Side-chain replacements in a minibinder for a cyanobacterial cNMP-BD protein

The target was a cyclic nucleotide-binding domain (cNMP-BD) protein from Cyanobacteriota.

Target sequence: MLAECHPRSLLIGDAVMPRIRPAEIVEAWQKHGEPLLVPAGSVIFNAEEQGTTMYGLLEGEVVLKRGDQELERITAGDVFGEGAIAQDQHQRFSTAVAATDCKLATLDRERFLFLIHNSPVFALDVIASLSTRLRAIKGSLEPSQ

Starting binder: GRERERERERRRREYLAFAVYIYLFDPEAGRKALDLLQKVERGELSKEEAKEEIRKIPIKSPNPEKMREIINDALKNL

Every structure and every effect on binding described here was computed, not measured.

1. The first variant combined E9Q, Y23F and D35K. In the starting binder, E9 lay near the like-charged target E27, Y23 packed against target I20, I25, V121 and D125 and hydrogen-bonded to D125, and D35 touched target M17 and P18. The variant ranked far worse than the start and could not be placed reliably on the target. Losing the tyrosine hydroxyl may have mattered, but the three effects could not be separated.

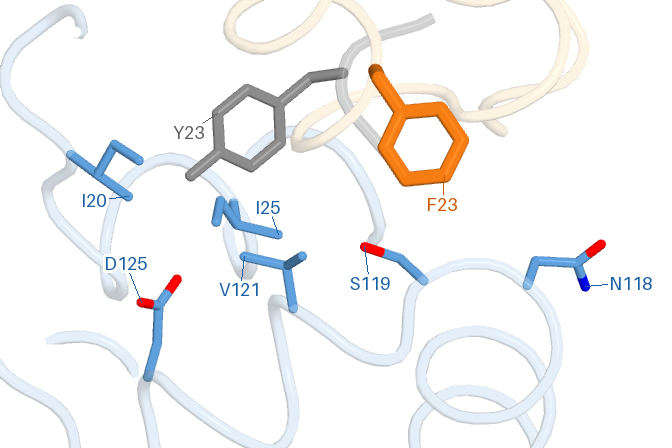
Y23F near target I20, I25, V121 and D125, with the old side chain gray, the new one orange and target residues blue. Here and below, any dashes link polar atoms that lie close in one sampled model; only those that persist from model to model count as bonds in the text.

2. R12E reversed a charge in binder helix 1, where arginine formed a salt bridge with target E27 and sat near target K103. Predicted binding was much weaker, and no dependable pose emerged. Glutamate probably turned the attraction to E27 into repulsion.

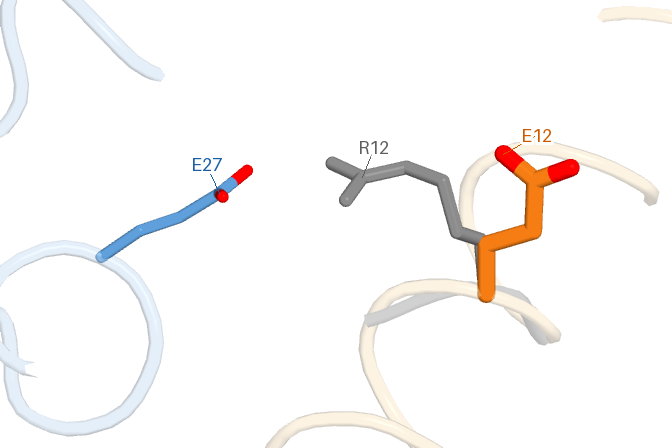
R12E beside target E27, with the variant laid onto the earlier pose.

3. Y23Q replaced the helix 1 tyrosine that lay against target I20, I25 and V121 and bonded to D125. The modelled interface deteriorated sharply, leaving the binder's position uncertain. Glutamine can form hydrogen bonds, but presumably could not cover this hydrophobic patch as a ring did.

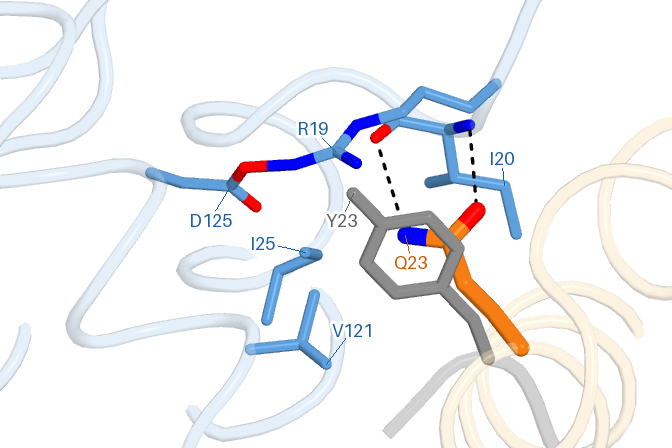
Y23Q among target I20, I25, V121 and D125.

4. R31E changed a helix 2 arginine that only grazed target M17, P18 and I20. This variant ranked better and became the best design so far. The glutamate packed against I20 and hydrogen-bonded to the backbone of target R19 and I20, suggesting that this loop offered amide NH groups to an acceptor. Elsewhere, binder R13 gained a hydrogen bond to the target G33 backbone, and binder D35 lost touch with M17.

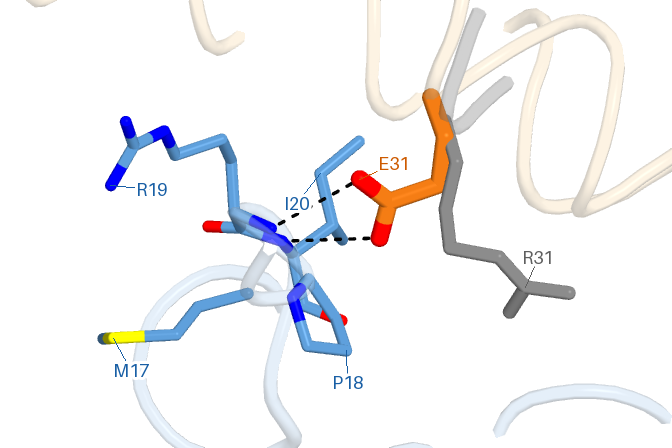
R31E alongside target M17, P18, R19 and I20.

5. L16N put a small polar residue in helix 1, where leucine rested against target E24 and E27. The replacement was expected to hurt badly. Asparagine still touched E24 and bonded to its backbone, but no longer reached E27, and the bond from binder R13 to target G33 disappeared. The new hydrogen bond apparently could not make up for leucine's packing.

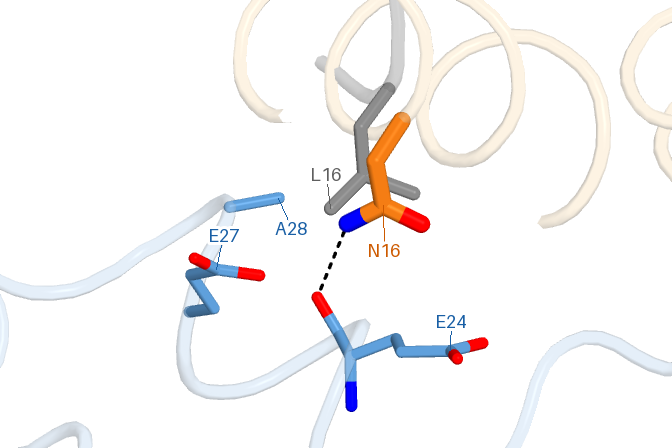
L16N with target E24, E27 and A28.

6. L16Y exchanged the same leucine, lying against target E24 and E27, for an aromatic residue. It ranked far below the best design so far. No reliable pose was available to explain this, although the ring may have been too bulky.

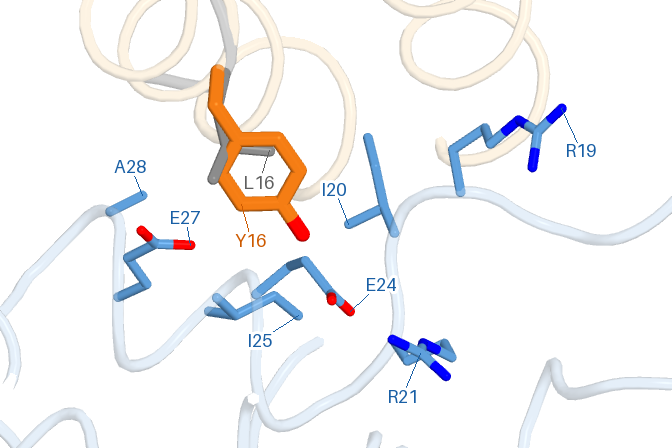
L16Y near target E24, E27 and A28, with the variant laid onto the earlier pose.

7. D35Y replaced a helix 2 aspartate that by now had no consistent target contact. The variant was predicted to bind more tightly and was carried forward. Tyrosine packed against target A15, M17 and P18, while binder K32 gained contact with M17 and binder V20 lost contact with target I20. The ring likely covered nonpolar loop surface that suited a short, charged side chain poorly.

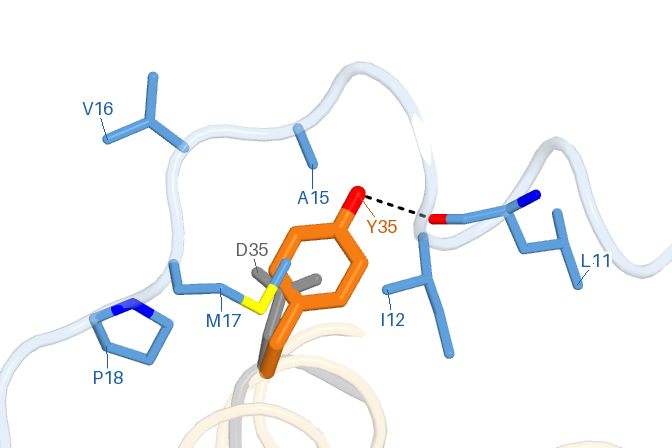
D35Y by target A15, M17 and P18, with the old binder laid onto the new pose.

8. R12L swapped the arginine paired with target E27 for a hydrophobic residue. It was predicted to destabilize the complex greatly. Leucine found no lasting contact, and binder L16 lost its packing against E27. Binder E9 was no longer near E27 either, but any relief of repulsion seemed too small to offset the lost salt bridge.

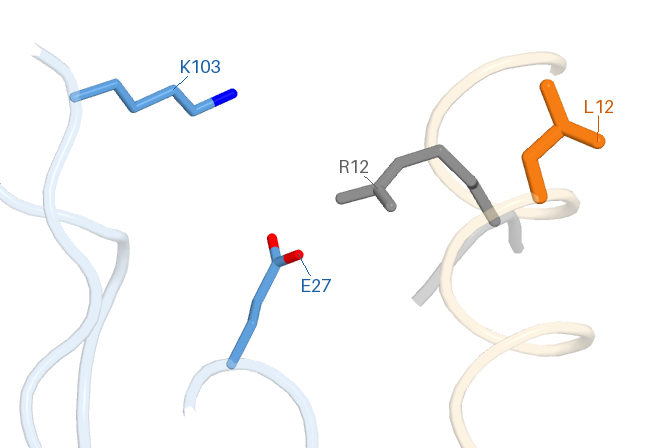
R12L with target E27 and K103.

9. F25K, K32M and E41M came together. Binder F25 in helix 1 and E41 in helix 2 had no persistent target contacts, while K32 in helix 2 touched target I12 and M17. The variant ranked better, and all three replacements were kept. M32 packed against M17 alone, and the other two stayed off the interface. Methionine may have suited that nonpolar neighbor, but the contacts did not explain the gain or single out one replacement.

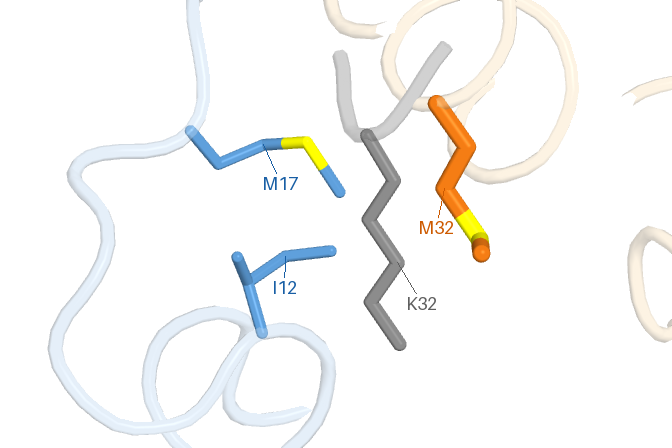
K32M next to target I12 and M17.

10. L34E introduced a charge in helix 2, where leucine packed against target P18 and I20. The modelled interface deteriorated. Glutamate kept I20, lost P18 and lay near target E24, so reduced packing and charge repulsion probably both contributed, even though binder R13 regained its bond to the target G33 backbone.

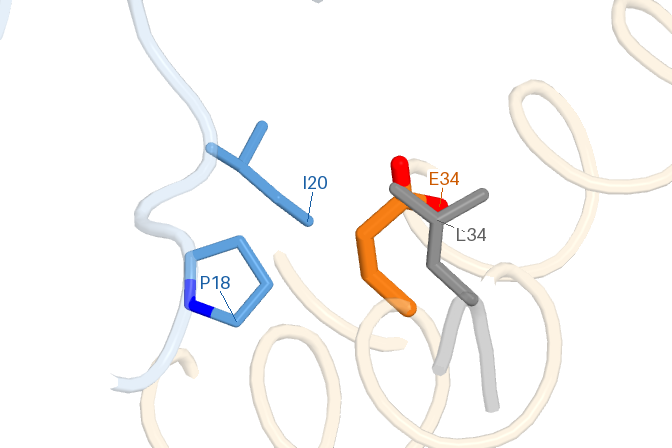
L34E beside target P18 and I20.

11. R12T placed a short polar side chain at the site of the salt bridge to target E27. This variant was predicted to bind more weakly. Threonine made no steady contact, and binder E9 again ended up away from E27. As with leucine, the missing ion pair was the likely cost.

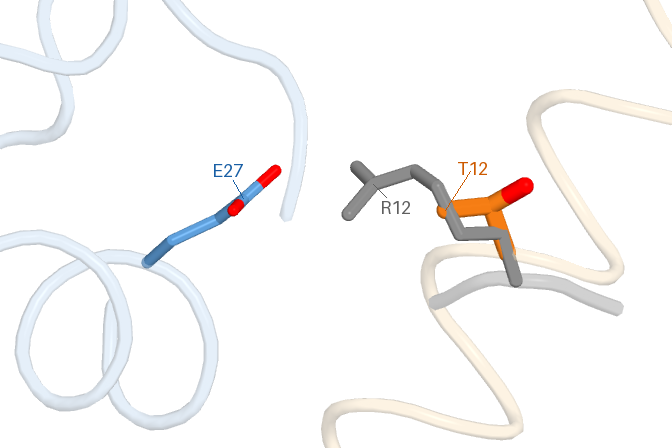
R12T opposite target E27.

12. Y35P replaced the tyrosine lying on target M17 and P18. It ranked far worse. Proline did not engage the target, the binder shifted, binder R13 lost a salt bridge it had formed with target E34, and binder L34 lost P18. Besides removing the ring, proline may have distorted helix 2, since it lacks a backbone NH.

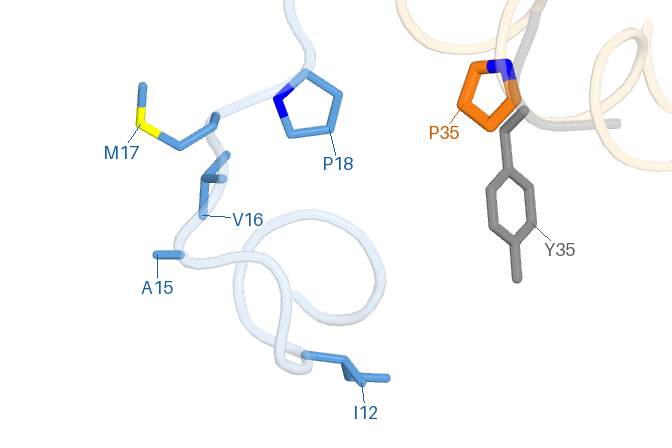
Y35P near target A15, M17 and P18.

13. R12K, L34F and Y35R were tried together. Binder R12 had paired with target E27, L34 had touched target P18 and I20, and Y35 had covered target M17 and P18. The combination was expected to hurt considerably. In a shifted pose, F34 touched target P18, R19 and I20, and R35 touched M17 and bonded to the P18 backbone, but K12 had no stable partner. Lysine may have lacked arginine's reach, though no replacement could be blamed alone.

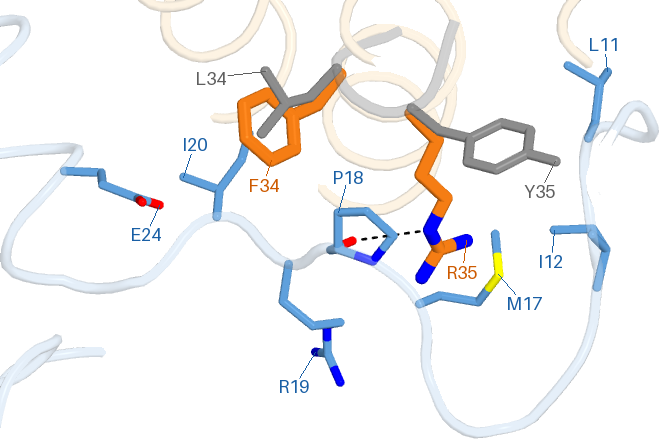
Y35R and L34F with target M17, P18, R19 and I20.

14. Y23W enlarged the ring that packed against target I20, I25 and V121 and bonded to D125. Predicted binding weakened. Tryptophan kept that packing and added target F122, but lost the hydrogen bond. The pose moved, and binder L24 lost both its contact with target L115 and its backbone hydrogen bond to target S119. Extra hydrophobic surface apparently did not compensate for tyrosine's fit and hydroxyl.

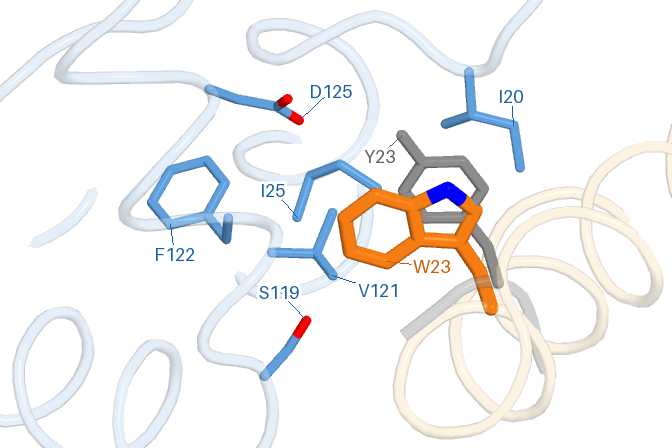
Y23W among target I20, I25, V121, F122 and D125.

15. R13Q neutralized the helix 1 arginine that formed a salt bridge with target E34. The modelled interface deteriorated severely. Glutamine bonded to the target G33 backbone instead, and the binder shifted, separating its L24 from target L115 and its L34 from target P18. The salt bridge may have helped hold the binder's orientation.

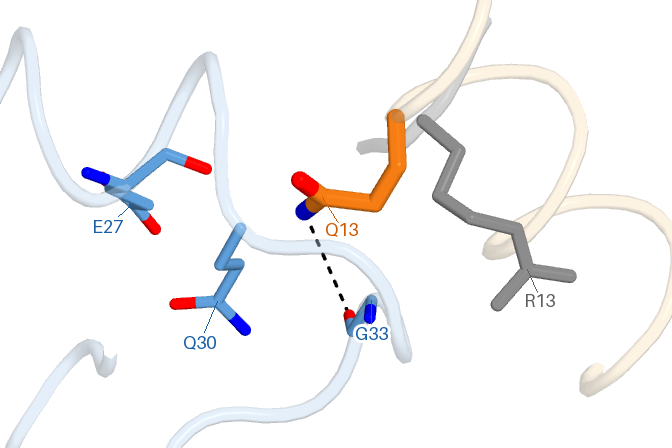
R13Q near target E27, Q30 and G33, with the old binder laid onto the new pose.

16. L16R put a positive charge where leucine touched target E24 and E27. The variant ranked worse. Arginine packed against E24 and formed a salt bridge with it, but lost E27. Binder E9 also gained a salt bridge with target K103, and binder R13 gained contacts with target E27 and P35. The new contacts did not explain the decline, but together with the asparagine and tyrosine results it suggested that leucine's size and nonpolar shape mattered.

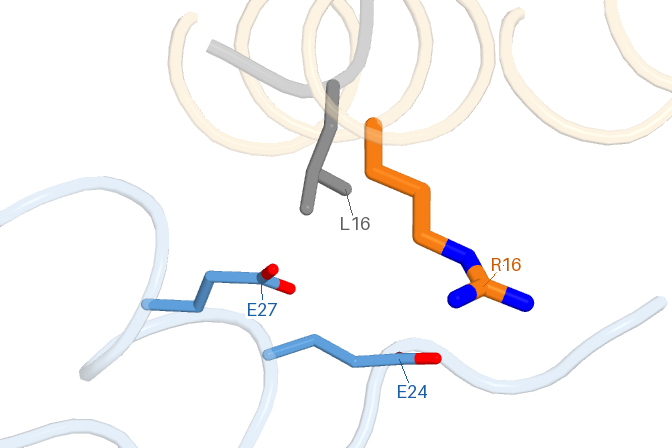
L16R beside target E24 and E27.

The best design overall was variant 9, which carried F25K, R31E, K32M, D35Y and E41M. It ranked far better than the start, and its interface was predicted with confidence.

Final sequence: GRERERERERRRREYLAFAVYIYLKDPEAGEMALYLLQKVMRGELSKEEAKEEIRKIPIKSPNPEKMREIINDALKNL

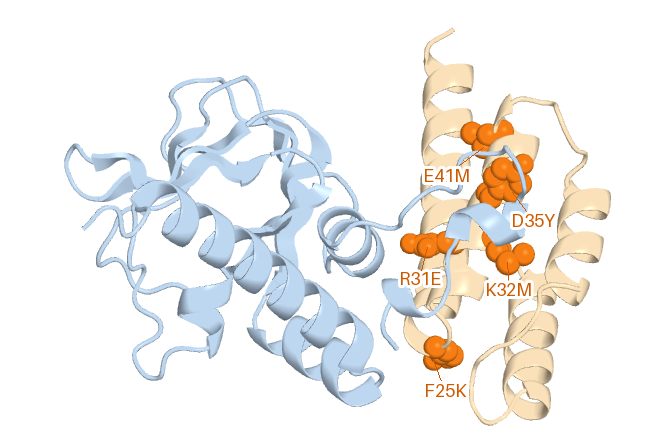
The final complex, with the target pale blue, the binder pale orange and side chains that differ from the start as orange spheres.

In binder helix 1, the predictions favored arginines at 12 and 13 for target E27 and E34, leucine at 16 against target E24 and E27, and tyrosine at 23 to cover target I20, I25 and V121 while bonding to D125. Binder V20, L24 and, in helix 2, P27 added nonpolar packing but were never varied.

Helix 2 faced the target loop from M17 to I20. Here the predictions favored glutamate at 31, which in the final model bonded to the target I20 backbone and paired with target R19, along with leucine at 34 and tyrosine at 35 for packing. Binder M32 also touched the loop, but was never tested alone.

The models disfavored giving up either arginine salt bridge, a polar, charged or aromatic residue at 16, glutamine or a larger ring at 23, an acid at 34 and proline at 35.